Shaping a helical minibinder against Pseudomonas ImpA

The starting design is a 94-residue minibinder that lays three helices against a helical face of an ImpA N-terminal domain-containing protein from Pseudomonas.

Target: MSEVEGLITRLQQCADGFRLGHDVEAAMTMVQLIEAAQAVIDSAAPEQRQDWEALLGLMFECQQGQNWLALADYLQYECVELLRCVGIR

Starting binder: SEKERLLARLRKAMRRIRRELEEIGEFTPEEEEVFLRYRASILSGGEEEEEEVEEEEEEEDDEEERRRRRRARIILYLEAMLRFAELVAKILER

The two are predicted to dock like this:
Amino acid sequence: MSEVEGLITRLQQCADGFRLGHDVEAAMTMVQLIEAAQAVIDSAAPEQRQDWEALLGLMFECQQGQNWLALADYLQYECVELLRCVGIR
Amino acid sequence: SEKERLLARLRKAMRRIRRELEEIGEFTPEEEEVFLRYRASILSGGEEEEEEVEEEEEEEDDEEERRRRRRARIILYLEAMLRFAELVAKILER
Repeated sequence: MSEVEGLITRLQQCADGFRLGHDVEAAMTMVQLIEAAQAVIDSAAPEQRQDWEALLGLMFECQQGQNWLALADYLQYECVELLRCVGIR
Repeated sequence: SEKERLLARLRKAMRRIRRELEEIGEFTPEEEEVFLRYRASILSGGEEEEEEVEEEEEEEDDEEERRRRRRARIILYLEAMLRFAELVAKILER
């Protein structure tokens, strides 16, 4: 559990980085965090994996549209919520 | 399908970003030094903050350093965007 909680904390910090205009640092960190989250999602139920894939698509569209505030929201809320659901003890 | 449309957009973005990185071209030795130092600072999780004390020395020499840092930031940002697009595409192709 603490490993997933650590990942959640880092996702929230990454979202804050985007909101503060630290785009480069946050973008580099985000890639690492999504890779780590994928490892957790790999053991999730099929519905959760499908939700994750849809979420990644939405985040990609935010990146392409330079909608950093929406991207930060996805990181802080949707990504975190999904990881908490997968990590329920 | 919707998934295939997303993959097509991902691949198009990856080609565009790769082309932009290639067009930026080769570094001078000075540019490469700044880039490698900046990337190492970001990856080490904040050691860059130890250099904030010297910001008061932003004279003309610092203007050239700021230009090199800006270029480094653009390249690192493009690489991060490329890595994210590649990751999403890889996940979707599974």

The binder's third helix makes most of the contacts, running from the target's V24 and W68, past M30 and M59, to Q38 and L56. Its first helix covers the target's F60, and its second rests against E25 and M28. All structures and effects on binding here are computed predictions, not measurements.

Each trial alters the best design so far, called the template, and is compared with it. Substituted residues are always the binder's, and the residues they touch are the target's.

What do R83→K and L92→F do? R83 lies against V31 and forms a salt bridge with E35, while L92 touches E53. Predicted affinity is about the same, so the template stays. Lysine keeps V31 but loses the bridge, and phenylalanine still meets E53, an acidic partner that probably offers a ring little.

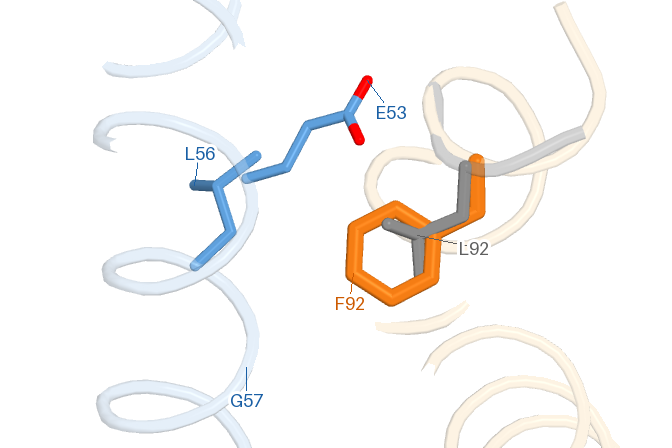
L92→F near the target's E53, L56 and G57, with the old side chain gray, the new one orange and target residues blue. Throughout, dashed lines are the polar contacts of just the one model drawn; only those that persist from model to model count as bonds in the text.

How about R73→V with A85→T? R73 touches V24 and pairs with E25, and A85 only grazes F60. This design is superior by the score and becomes the template. V73 gives up the salt bridge and hardly reaches V24, but T85 settles against F60 and hydrogen-bonds to Q63. Threonine's methyl and hydroxyl plausibly suit those neighbors, though the two substitutions share the result.

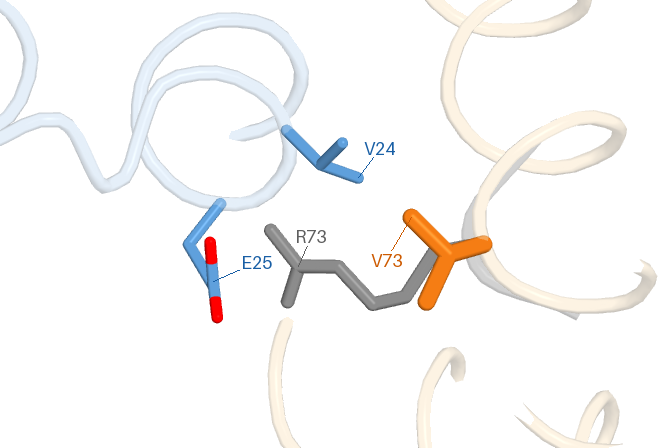
R73→V beside the target's V24 and E25.

What happens with V73→I, F84→W and L92→K? V73 brushes V24, F84 sits among M30, M59 and F60, and L92 meets E53. The design is predicted to bind far worse. Its placement is too uncertain to read contacts from, so crowding by the larger tryptophan is only a guess.

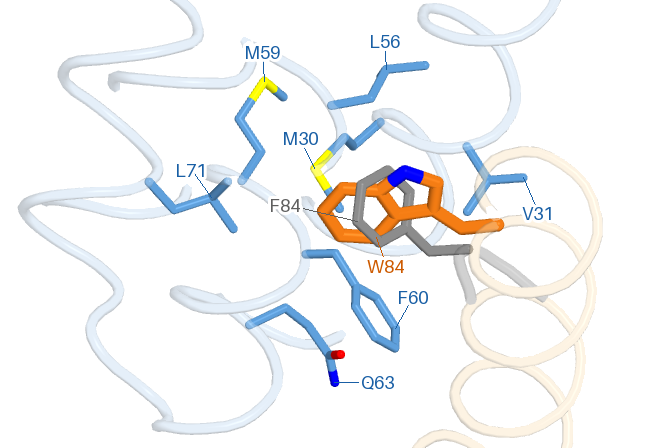
F84→W among the target's M30, V31, M59 and F60.

Where do A80→V, M81→Q and L92→R lead? A80 lies against A27 and M28, M81 against Q63, and L92 against E53. Predicted affinity is lower. All three keep their partners, and R92 adds a hydrogen bond to E53's backbone, but the binder's K3 loses its bridge to E53 and its R83 leaves V31. Valine may be too bulky for alanine's close fit, or arginine may displace K3.

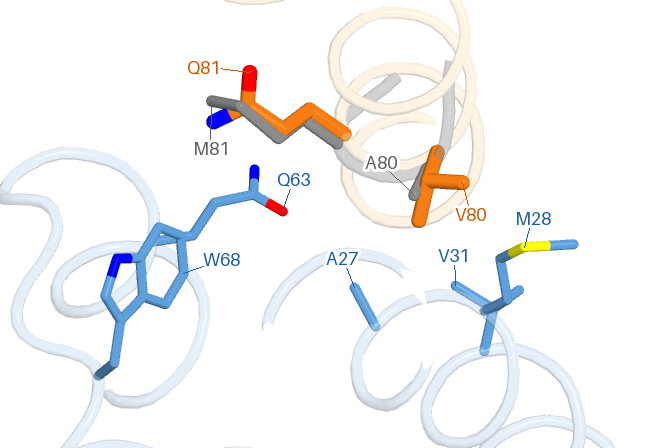
A80→V and M81→Q with the target's A27, M28 and Q63.

What comes of T85→I and I91→D? T85 engages F60 and Q63, and I91 rests on Q38 and L56. The result is far inferior by the score. The binder adopts a different pose, with I85 at V24 and D91 lacking a stable partner. Removing a hydrogen-bonding hydroxyl and putting a charge beside leucine could each undermine the original arrangement.

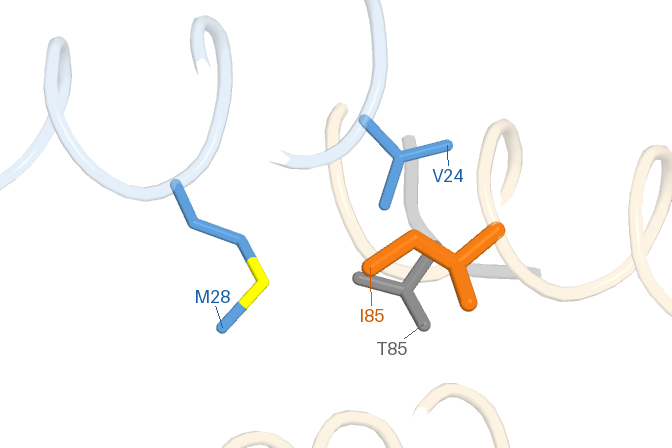
T85→I near the target's V24 and M28, with the old binder laid onto the new pose.

How does the design take M81→Q, I91→V and R94→A? M81 touches Q63, I91 touches Q38 and L56, and R94 pairs with D42. Predicted binding is essentially unchanged, and the template stands. Q81 stays by Q63 and adds a backbone hydrogen bond, V91 keeps both partners, and A94 loses contact. A smaller branched hydrophobe seems adequate at 91, and the terminal salt bridge looks dispensable.

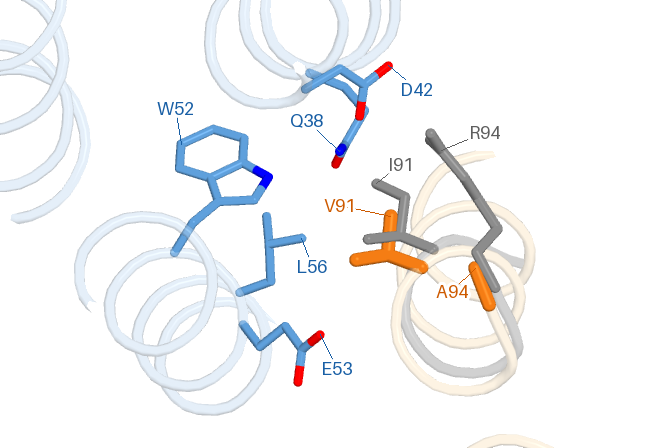
I91→V and R94→A near the target's Q38, D42 and L56.

What about L10→I and F84→V? Both original residues touch F60, and F84 also reaches M30 and M59. This pair is predicted to bind worse. I10 retains F60, whereas V84 meets only M30 and V31. The likely cost is that valine cannot span the hydrophobic patch as the ring does.

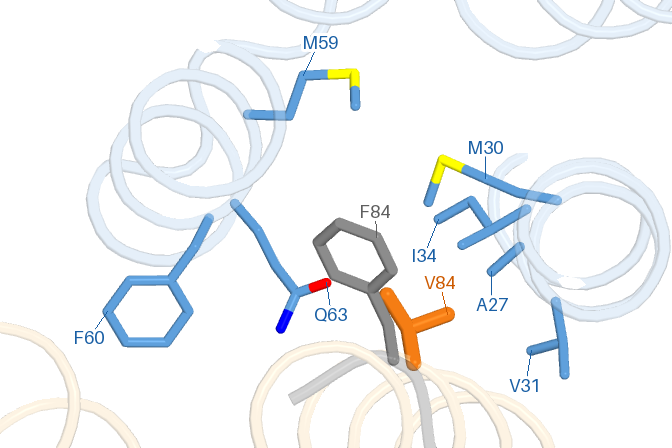
F84→V with the target's M30, V31, M59 and F60.

How do R39→L, L87→I and I91→A fare? R39 skims M28, L87 lies on I34 and E35, and I91 covers Q38 and L56. By the score, the design is inferior. L39 has no lasting contact, I87 keeps both partners, and A91 only brushes Q38, E53 and L56. Alanine may leave too little side chain to cover L56.

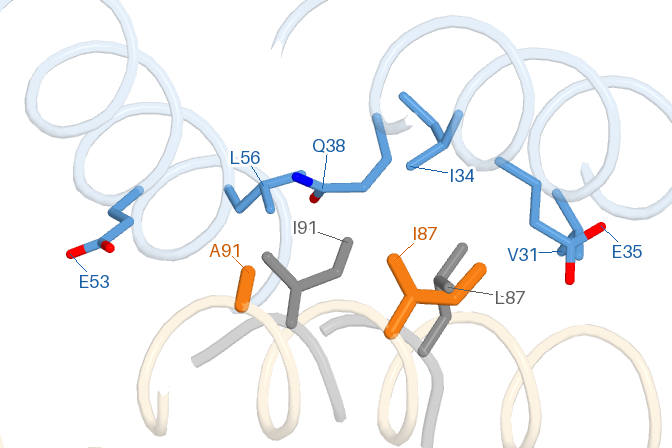
L87→I and I91→A along the target's I34, E35, Q38 and L56.

What follows from L10→I, R39→Q and V73→I? L10 contacts F60, while R39 and V73 just reach M28 and V24, respectively. Predicted affinity hardly moves, and nothing is carried forward. I10 holds F60, Q39 rests on M28, and I73 remains marginal. With L10→I tolerated here, F84→V becomes the likelier cause of that earlier pair's decline.

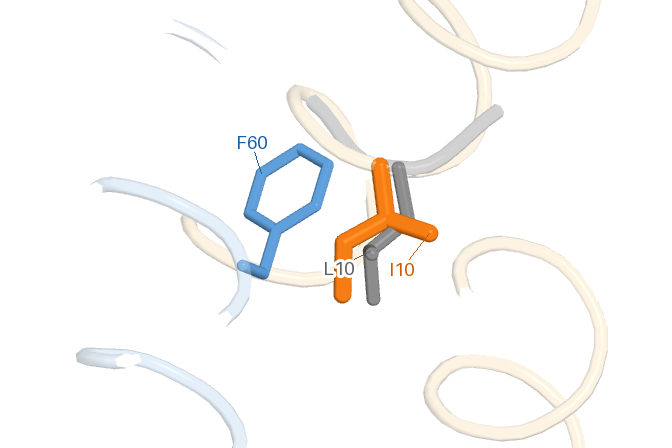
L10→I beside the target's F60.

What is the effect of I42→V and F84→L? I42 sits against E25 and M28, and F84 against M30, M59 and F60. Predicted affinity falls. V42 keeps its partners, but L84 reaches only M30 and V31, and the binder's T85 slips off F60. Hydrophobicity alone seems insufficient at 84, where the ring's length and flat face probably matter.

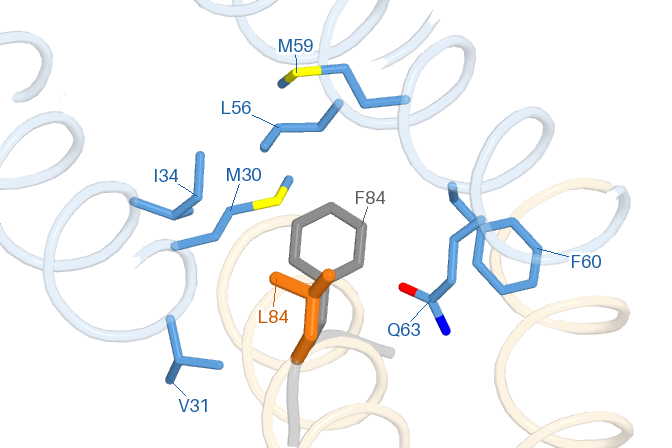
F84→L among the target's M30, V31, M59 and F60.

And R39→W, I91→L and L92→R together? R39 grazes M28, I91 meets Q38 and L56, and L92 touches E53. The combination is far inferior by the score. No reliable placement emerges, so contacts cannot explain the drop or single out a substitution.

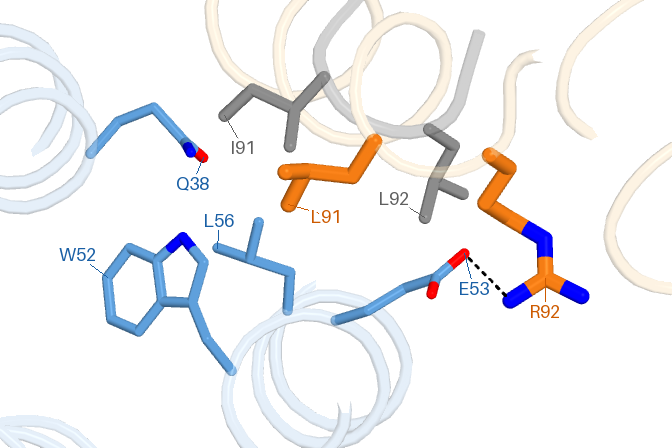
I91→L and L92→R near the target's Q38, E53 and L56.

What do F84→I and I91→N bring? F84 spans M30, M59 and F60, and I91 leans on Q38 and L56. Predicted affinity is much lower. Like valine and leucine, I84 touches V31 and M30 but misses M59 and F60. N91 hydrogen-bonds to Q38 and still meets L56, yet a polar amide is probably poor cover for leucine, which may compound the loss of the ring.

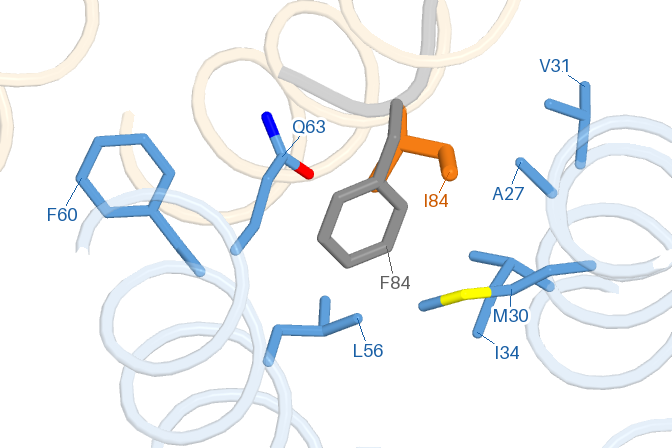
F84→I with the target's M30, V31 and F60.

How do A13→M, Y77→W and R94→K play out? A13 touches F60, Y77 touches V24 and W68, and R94 pairs with D42. The design is level with the template by the score and is set aside. M13 and K94 keep their partners, and W77 adds D23 and A27, while the binder's T85 loses F60. There appears to be room for a larger ring at 77, without a net gain in this combination.

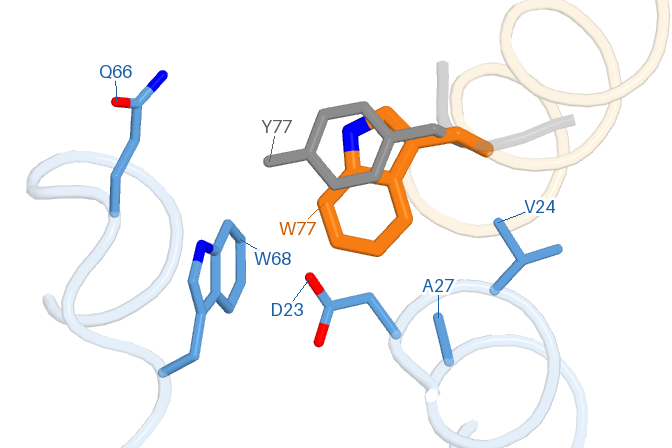
Y77→W by the target's D23, V24, A27 and W68.

What results from L6→M, L87→F and V88→Q? L6 contacts G57 and F60, L87 contacts I34 and E35, and V88 sits on L56. The design is predicted to bind much worse. M6 keeps only F60, F87 extends to Q38, and Q88 touches L56 and F60 while hydrogen-bonding to L56's backbone. Meanwhile, the binder's F84 and T85 lose F60 and its I91 loses L56, suggesting that the larger side chains push the third helix out of place.

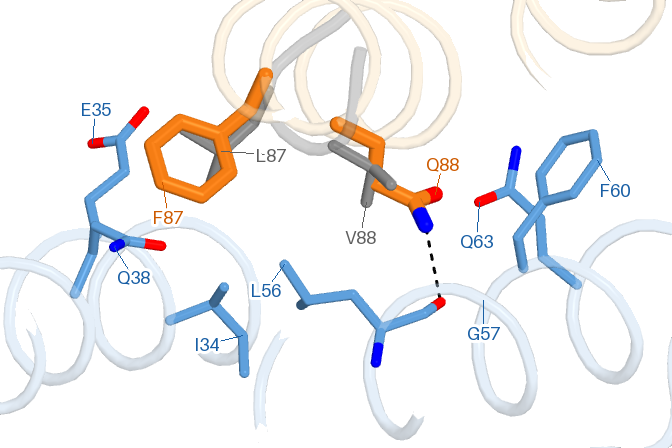
L87→F and V88→Q near the target's I34, Q38, L56 and F60.

What changes with R16→A, I42→V and V73→R? R16 hydrogen-bonds to Q64, I42 lies on E25 and M28, and V73 brushes V24. Predicted affinity stays about level, so the template is kept. A16 loses contact, V42 retains both partners, and R73 touches V24 and bridges to D23 and E25. Polar gains and losses may cancel. Tolerance of I42→V here also points to F84→L in that earlier pair's decline.

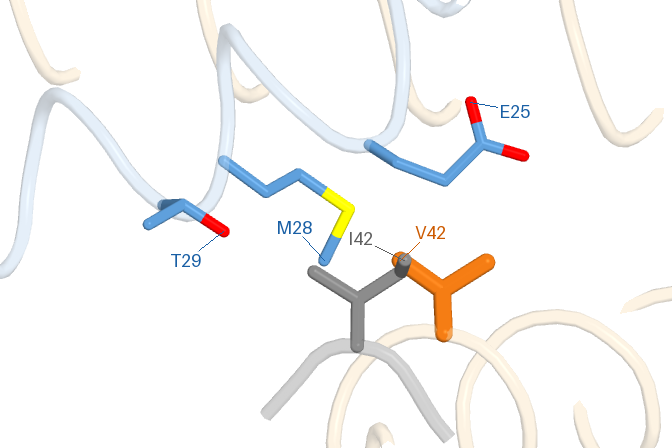
I42→V beside the target's E25 and M28.

How do V73→R, Y77→F and L87→I combine? V73 grazes V24, Y77 meets V24 and W68, and L87 meets I34 and E35. The design is predicted to bind better and becomes the template. R73 lies against V24 without a salt bridge, F77 adds D23 and A27, and I87 keeps only E35. The binder's M81 gains A27 and W68, and its R83 bridges to E35. Shedding tyrosine's hydroxyl may let the ring settle into this largely nonpolar patch, though no trial isolates that change.

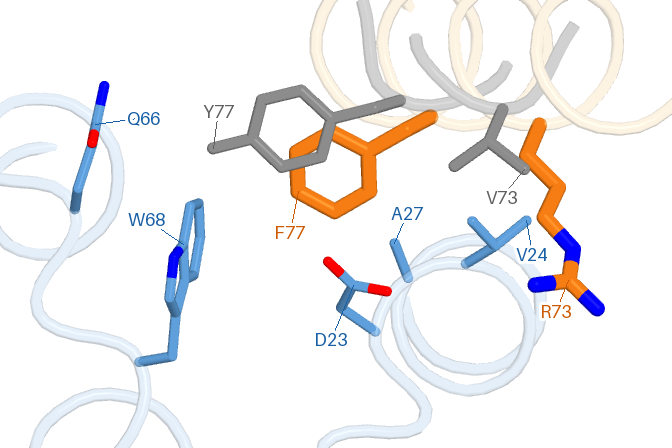
Y77→F and V73→R near the target's D23, V24, A27 and W68.

That design is the best overall, superior to the start by the score and with a confidently predicted interface. Since position 73 is arginine again, it differs only by Y77→F, A85→T and L87→I.

Final binder: SEKERLLARLRKAMRRIRRELEEIGEFTPEEEEVFLRYRASILSGGEEEEEEVEEEEEEEDDEEERRRRRRARIILFLEAMLRFTEIVAKILER

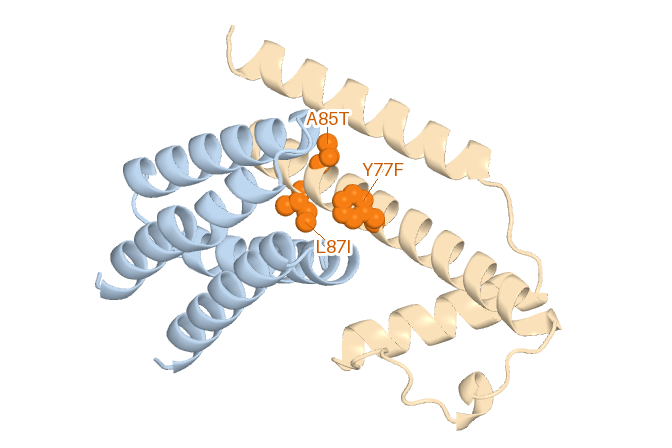
The final complex, with the target pale blue, the binder pale orange and side chains that differ from the start as orange spheres.

The predictions favor a binder whose third helix carries a closely fitted, mostly hydrophobic face. Phenylalanine at 84 is the clearest preference, spanning the target's M30, M59 and F60; every design replacing it is inferior by the score, though always alongside other substitutions. The best design also has phenylalanine at 77 against V24 and W68, alanine at 80 against A27 and M28, and threonine at 85 serving both F60 and Q63. Compact aliphatic residues suit 87 and 88, and isoleucine or valine suits 91, over L56. The binder's L6, L10 and A13 complete the cover of F60.

Salt bridges from 73 and 94 appear optional. The predictions discourage losing the ring at 84, placing alanine or polar side chains at 91, and adding bulk at 80, 87 or 88, even in designs that gain a hydrogen bond.